Substitutions in a minibinder against an HxlR family regulator

The starting design is a 91-residue minibinder that rests mainly on its second helix, laid along a largely helical surface of its target, an HxlR family transcriptional regulator from Kibdelosporangium. All structures and outcomes here are computed rather than measured, so any effect on binding may be mistaken.

Target sequence: MLIADCPARLAFDIVSNTWNAVVIWALKDGPLRHSELRRRIGGISAKVLTETLRRLTDYGLVRPAYELTALGRTMLGPIEAMGKWAHEHGPDVSVVR

Starting design: NKELKKFLIKAMKKIEKAMKKREKQYKKDMKKLKKILKKAKKSGEISEEEADEILDAAWLQYQQQKLLLTMFMIYLSMELIKLNDEDAANN

In silico complex, binder last:
Amino acid sequence: MLIADCPARLAFDIVSNTWNAVVIWALKDGPLRHSELRRRIGGISAKVLTETLRRLTDYGLVRPAYELTALGRTMLGPIEAMGKWAHEHGPDVSVVR
Amino acid sequence: NKELKKFLIKAMKKIEKAMKKREKQYKKDMKKLKKILKKAKKSGEISEEEADEILDAAWLQYQQQKLLLTMFMIYLSMELIKLNDEDAANN
């Protein structure tokens, strides 16, 4: 059985996409309009943010105008853990090569 | 701090570019691999299960590369969001 066809793959793909995780994290404190999200994140283009919000909405993780669904909020824990890991262990890992 | 924000944005852009490059290469490699495996299955050289295992290994390798870059992107964005929140609070 292909791992690629199981439901866990979808969750993994969602979390491991750079902008999906960032936008979910930026919505942790409540709803934000598109312009407010872009300003809060700071490093994202309007086009990329629009595309990301559409994907997250299609996944059922975000809803207009724009807030995390209950399912979307379940992703905050895993995302926080990954960010903490990168902070704590980043110098120990070679990603450049 | 303006210089710290600039550094974080630049680092995040480098990660985004690296991710796009790896995604393009992965898609190209997977098209080629699927073609090879389809031919090998038809000739009886491998089973369907063996082909699936090879595809799973390639997917996992790509996911490992992707996950590492994503973890750094998440960290950088958390720091940038904190700085942007501070600026909004001071305005």

The binder's second helix runs from target Leu2 and Ile3, across a mostly nonpolar face that includes target Met82 and Trp85, to target Arg40. Its first helix touches target Trp19. Each variant is made from, and compared with, the best design so far, called the parent.

1. What follows from changing glutamine 63 to asparagine? Predicted binding is about the same. The shorter amide still lies against target Phe12 but loses the hydrogen bond to target Ser16, which suggests that this bond contributes little. The starting design remains the parent.

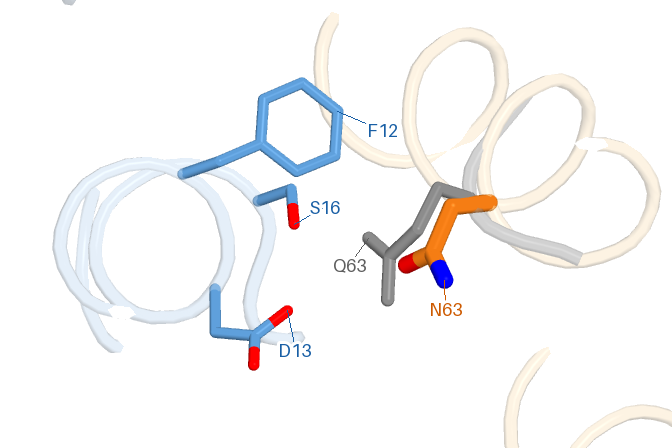
Glutamine 63 to asparagine near target Phe12 and Ser16, with the old side chain gray, the new one orange and target residues blue. Throughout, dashed lines are the polar contacts of just the one model drawn; some don't hold up in repeat predictions, and the text doesn't count them.

2. How does leucine 80 to isoleucine fare? The modelled interface deteriorates. Leucine rests on target Gly42, whereas isoleucine only grazes target Arg40 and Ile41, and binder Asp85 ends up near the like charge of target Asp29. Branching close to the backbone may fit this loop poorly.

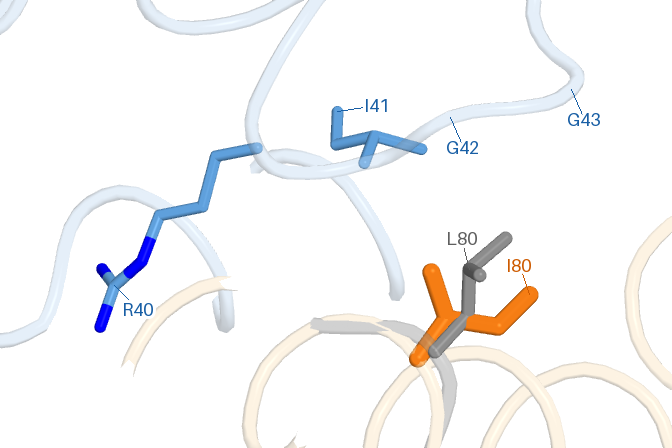
Leucine 80 to isoleucine beside target Arg40, Ile41 and Gly42.

3. What if aspartate 52 to glutamate, leucine 55 to lysine, leucine 68 to phenylalanine and aspartate 85 to asparagine come together? The variant is inferior by the score. Binder Phe68 keeps target Trp85 and Val93 but loses Val95, and binder Asn85 trades a salt bridge with target Arg40 for a hydrogen bond and packing. Neither of the other positions makes a steady contact. The lost charge pair is a plausible cause, though it is not isolated.

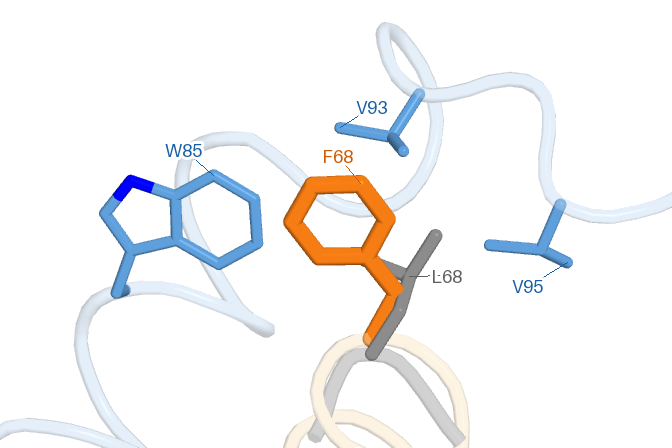
Leucine 68 to phenylalanine with target Trp85, Val93 and Val95.

4. And aspartate 52 to glutamate by itself? The score hardly moves. Aspartate only brushes target Met1, and glutamate finds no lasting partner. The previous variant's decline therefore probably involves its other substitutions.

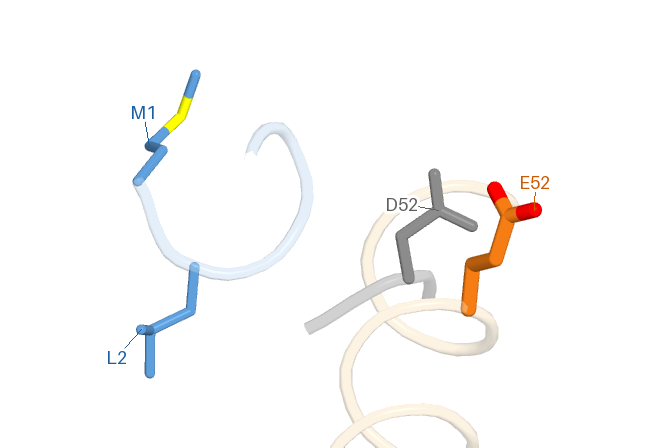
Aspartate 52 to glutamate near target Met1 and Leu2.

5. What comes of methionine 12 to leucine, leucine 68 to phenylalanine, threonine 70 to isoleucine and leucine 80 to arginine? Predicted binding is far weaker. In the parent these positions touch target Trp19, Trp85, Ser16 and Gly42, respectively. The variant cannot be placed reliably on the target, so there are no new contacts to show which substitution is responsible.

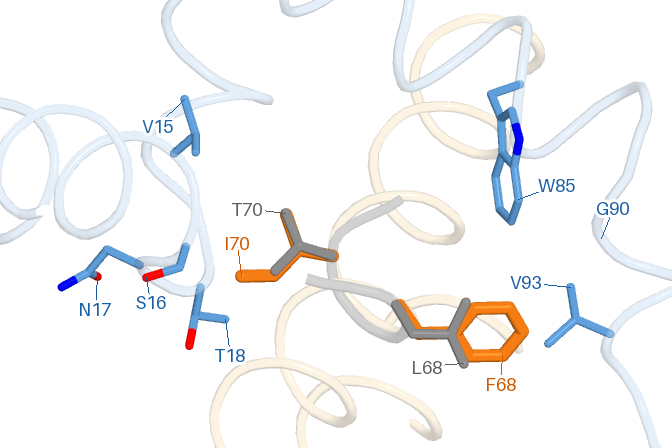
Threonine 70 to isoleucine and leucine 68 to phenylalanine, with target Ser16, Thr18 and Trp85.

6. Consider glutamate 16 to isoleucine, glutamine 63 to asparagine, lysine 66 to aspartate and phenylalanine 72 to threonine: what is the effect? The variant is predicted to bind more weakly. Binder Ile16 touches target Trp19 but cannot hydrogen-bond to it, and binder Asn63 and Asp66 both lose target Ser16. Binder Thr72 scarcely reaches target Ala86, where phenylalanine also covered Gly90 and Val95. Both polar and nonpolar losses may contribute.

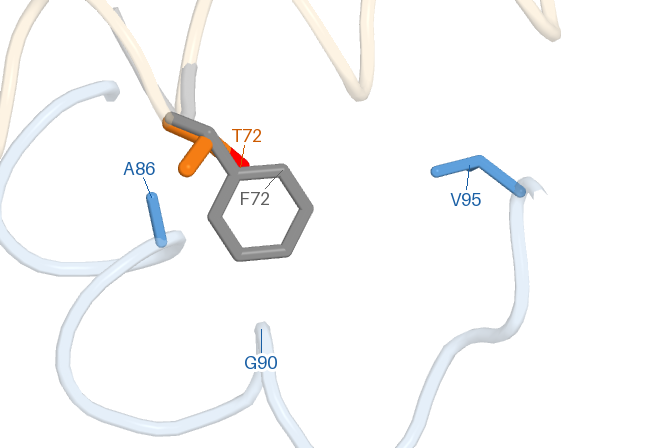
Phenylalanine 72 to threonine beside target Ala86, Gly90 and Val95.

7. How do isoleucine 15 to leucine, glutamate 16 to aspartate, tryptophan 59 to phenylalanine and leucine 60 to histidine compare with the parent? Together they are inferior by the score. Binder Asp16 keeps the hydrogen bond to target Trp19, position 15 had little contact to lose, and binder His60 gains target Leu2. Binder Phe59, however, gives up tryptophan's packing against target Ile3 and Arg9, making the smaller ring a reasonable suspect.

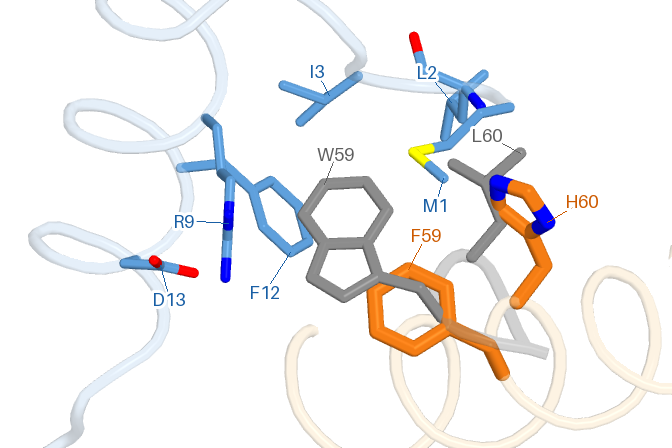
Tryptophan 59 to phenylalanine and leucine 60 to histidine, with target Leu2, Ile3 and Arg9.

8. What happens with isoleucine 9 to threonine, lysine 66 to threonine, threonine 70 to arginine and methionine 73 to leucine? The modelled interface deteriorates sharply, and no dependable bound arrangement emerges. The parent's Lys66, Thr70 and Met73 cover target Ser16, Thr18 and Trp19. A long, charged arginine might crowd that stretch, but the substitutions cannot be judged separately.

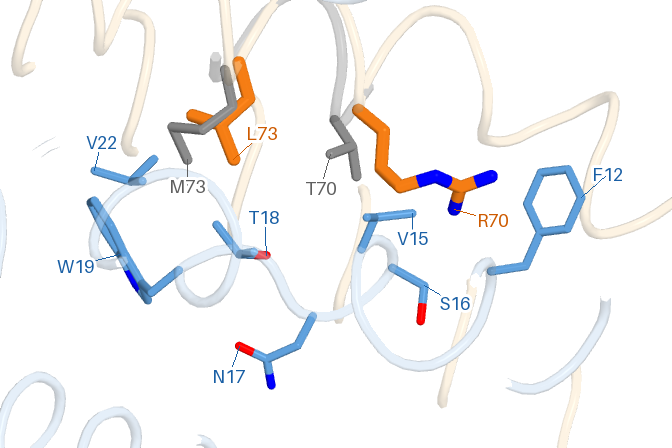
Threonine 70 to arginine and methionine 73 to leucine, with target Ser16, Thr18 and Trp19.

9. What does methionine 71 to serine do? This variant is predicted to bind more tightly. Serine touches target Met82 and Trp85, as methionine did. Elsewhere, binder Ile9 gains target Gly43, binder Leu55 gains target Leu2, and binder Trp59 shifts from target Arg9 to Ala4. A small side chain may let the helix settle more comfortably against its bulky neighbours. The variant becomes the parent.

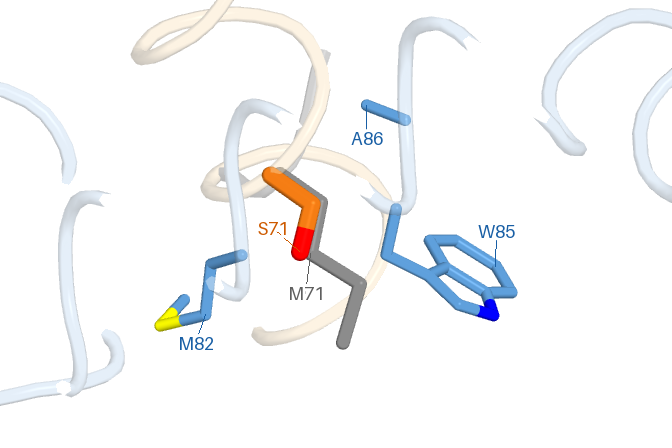
Methionine 71 to serine against target Met82 and Trp85.

10. How does the new parent respond to aspartate 85 to tryptophan? Predicted binding becomes much weaker. The ring lies against target Arg40, but the salt bridge is gone. Packing is apparently a poor replacement for a negative charge opposite this arginine.

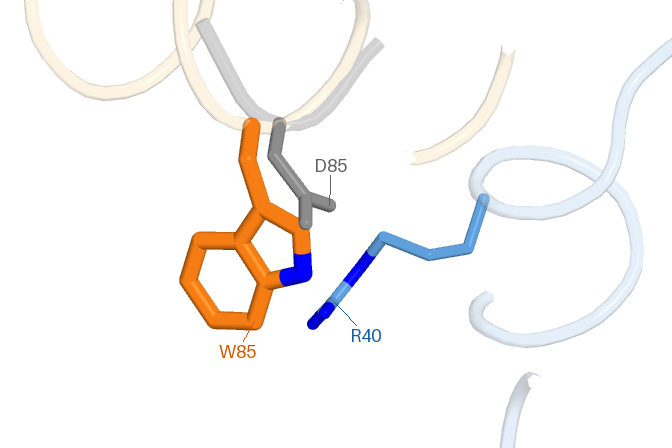
Aspartate 85 to tryptophan beside target Arg40.

11. What is the result of glutamate 16 to alanine? The modelled interface deteriorates. Alanine still touches target Trp19 but has no group to accept a hydrogen bond from the indole, and that loss probably accounts for the decline.

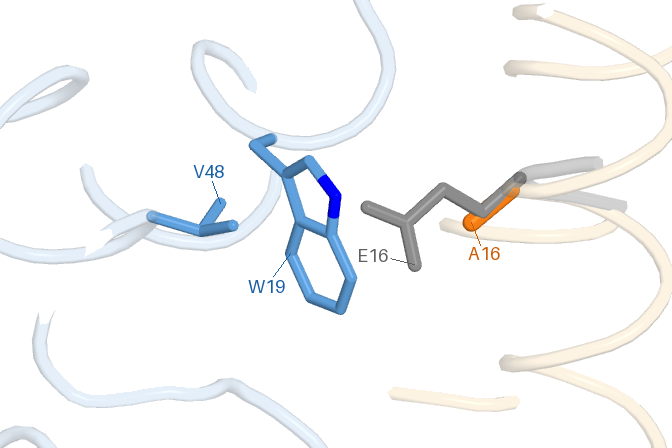
Glutamate 16 to alanine near target Trp19 and Val48.

12. What about glutamate 16 to aspartate? Predicted binding is essentially unchanged. The shorter carboxylate keeps both the packing and the hydrogen bond with target Trp19, although binder Ile9 slips off target Gly42 and Gly43. Set beside alanine, this suggests that the acceptor matters more than side-chain length. The parent keeps glutamate.

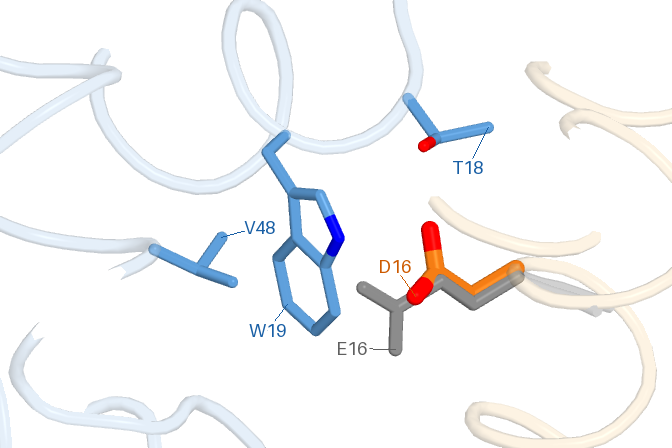
Glutamate 16 to aspartate near target Thr18 and Trp19.

13. Where do leucine 55 to isoleucine, isoleucine 74 to leucine, tyrosine 75 to methionine and leucine 80 to phenylalanine lead? The variant is far inferior by the score. Binder Ile55 loses target Leu2, binder Leu74 exchanges target Gly83 for Val22, and binder Met75 lacks tyrosine's hydrogen bond to target His87. Binder Phe80 adds target Arg40, while binder Met12 leaves target Trp19. These scattered shifts do not clearly explain so large a drop.

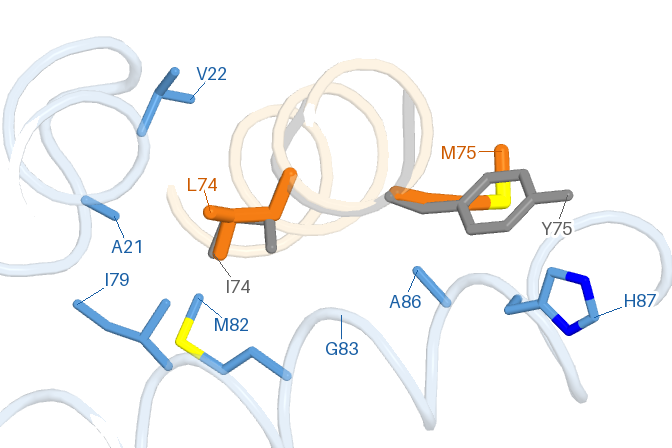
Isoleucine 74 to leucine and tyrosine 75 to methionine, with target Val22, Gly83 and His87.

14. How does isoleucine 81 to methionine turn out? It is about level with the parent by the score. Methionine keeps target Ala26 and Arg40 and also reaches Val22, Trp25 and Ile41. The wider contact brings no evident benefit, perhaps because a flexible side chain costs more to hold still. Isoleucine stays.

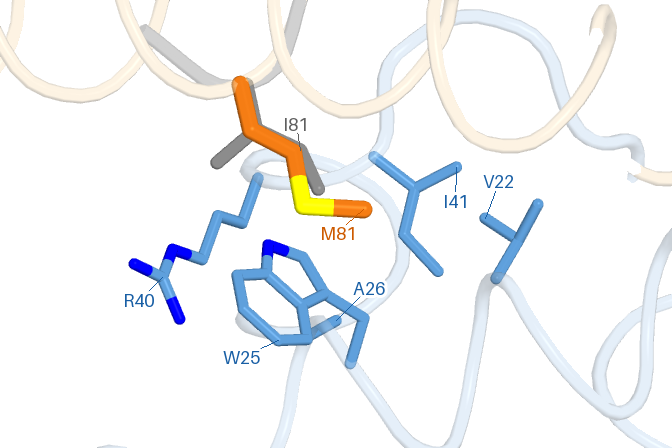
Isoleucine 81 to methionine among target Val22, Trp25, Ala26 and Arg40.

15. What follows from asparagine 84 to tyrosine? The variant is predicted to bind far more weakly. Asparagine hydrogen-bonds to the backbone of target Arg39 and Arg40, whereas tyrosine merely leans on Arg40. The compact amide seems well suited to the exposed backbone at the end of this target helix.

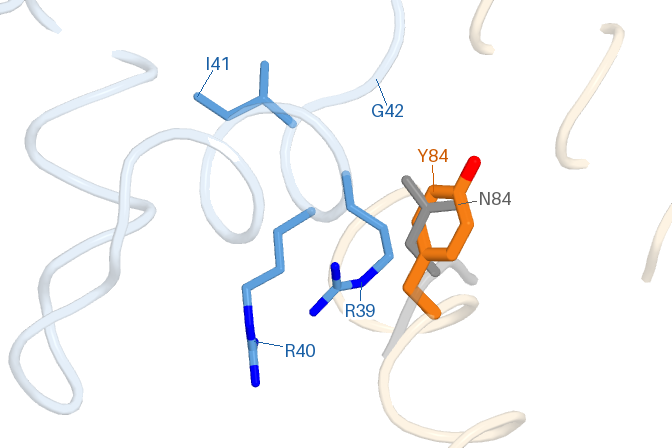
Asparagine 84 to tyrosine beside target Arg39 and Arg40.

16. And isoleucine 74 to lysine? Predicted binding is much weaker, with no trustworthy placement on the target. Isoleucine sits among target Ala21, Ile79, Met82 and Gly83. Lysine would probably bury a positive charge in this nonpolar pocket with nothing to balance it.

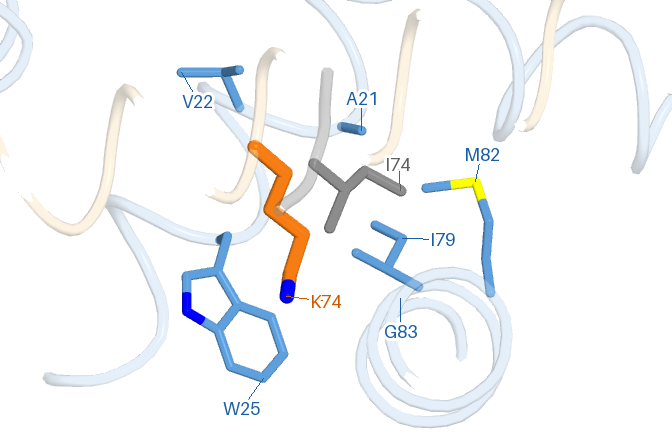
Isoleucine 74 to lysine with target Ala21, Ile79, Met82 and Gly83.

17. What is the effect of methionine 19 to valine, aspartate 52 to histidine, leucine 55 to methionine and aspartate 85 to leucine? The modelled interface deteriorates. Position 19 stays marginal, binder His52 and Met55 both lose target Leu2, and binder Leu85 touches target Arg40 without a salt bridge. The result agrees with the other replacements of binder Asp85, though the losses at target Leu2 may also count.

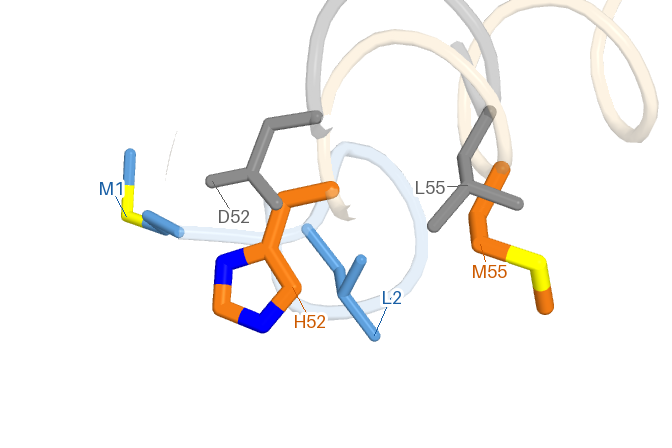
Aspartate 52 to histidine and leucine 55 to methionine, with target Met1 and Leu2.

18. What comes of leucine 68 to isoleucine, threonine 70 to valine, methionine 73 to phenylalanine and tyrosine 75 to phenylalanine? The variant is superior by the score. Binder Ile68 keeps target Trp85 but loses Val93, and binder Phe73 adds target Val22 to Thr18 and Trp19. Binder Val70 and Phe75 keep their packing while giving up hydrogen bonds to the target's Ser16 backbone and His87, respectively. Nonpolar packing may outweigh those bonds here, although no single substitution can be credited. All four pass into the new parent.

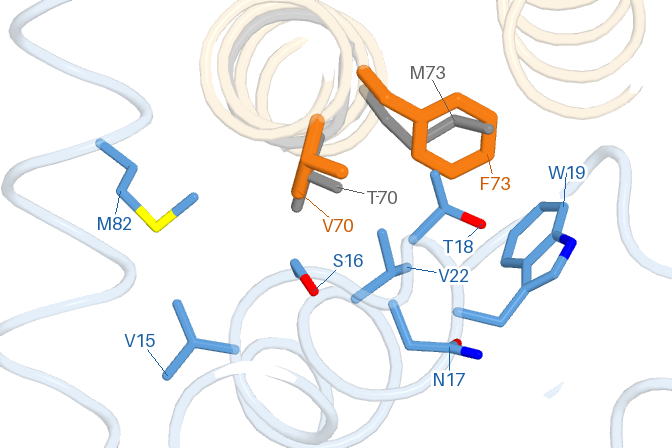
Threonine 70 to valine and methionine 73 to phenylalanine, with target Ser16, Thr18, Trp19 and Val22.

19. How do lysine 14 to glutamate, serine 71 to lysine, phenylalanine 73 to leucine and phenylalanine 75 to tyrosine fare? Predicted binding is far weaker. Position 14 loses only a glancing touch on target Val96, binder Leu73 keeps the same partners, and binder Tyr75 restores the hydrogen bond to target His87. Binder Lys71 puts bulk and charge against target Met82 and Trp85, which lose binder Leu67 and Ile68, respectively. Crowding there would fit the earlier gain from serine, but it is not tested alone.

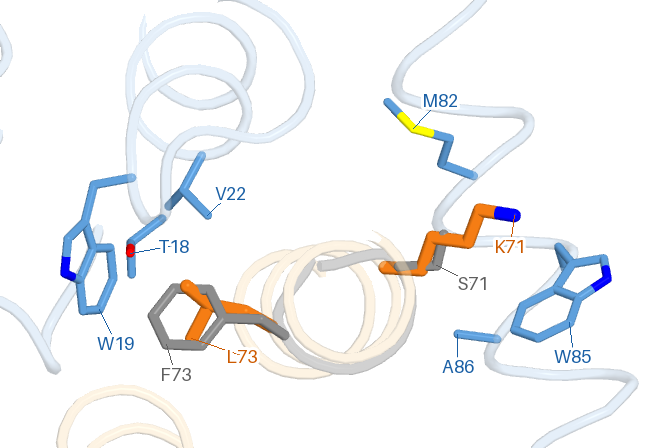
Serine 71 to lysine and phenylalanine 73 to leucine, with target Trp19, Met82 and Trp85.

The best design overall is variant 18, which combines Ser71 with Ile68, Val70, Phe73 and Phe75. It is far superior to the starting design by the score, and its interface is predicted with confidence.

Final design: NKELKKFLIKAMKKIEKAMKKREKQYKKDMKKLKKILKKAKKSGEISEEEADEILDAAWLQYQQQKLILVSFFIFLSMELIKLNDEDAANN

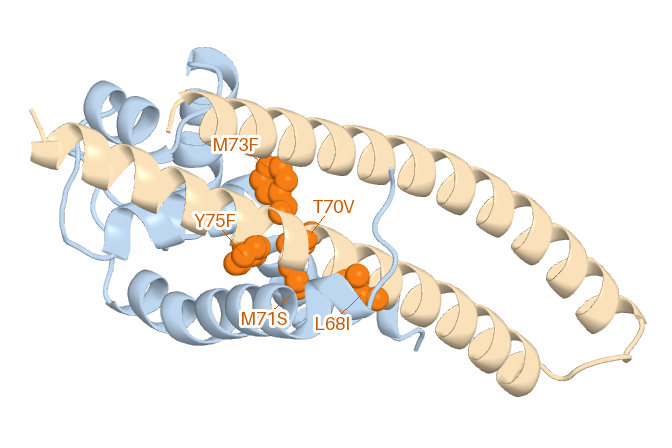
The final complex, with the target pale blue, the binder pale orange and side chains that differ from the start as orange spheres.

The predictions favor a largely nonpolar central face with polar anchors around it. Binder position 74 suits isoleucine in the pocket formed by target Ala21, Ile79 and Met82, position 71 a small side chain against target Met82 and Trp85, and position 80 leucine against target Gly42. Binder Ile68, Val70, Phe73 and Phe75 are favored as a group. Binder Trp59, on target Ile3, and Phe72, on target Ala86 and Gly90, also look worth keeping, though they are only replaced alongside other residues.

Among the polar anchors, the predictions favor aspartate at binder position 85 for target Arg40, asparagine at 84 for the neighbouring target backbone, and either acidic residue at 16 for target Trp19. They argue against large aromatic rings at 84 or 85, against removing the acceptor at 16, and against long, positively charged side chains in the central face, most clearly at 74.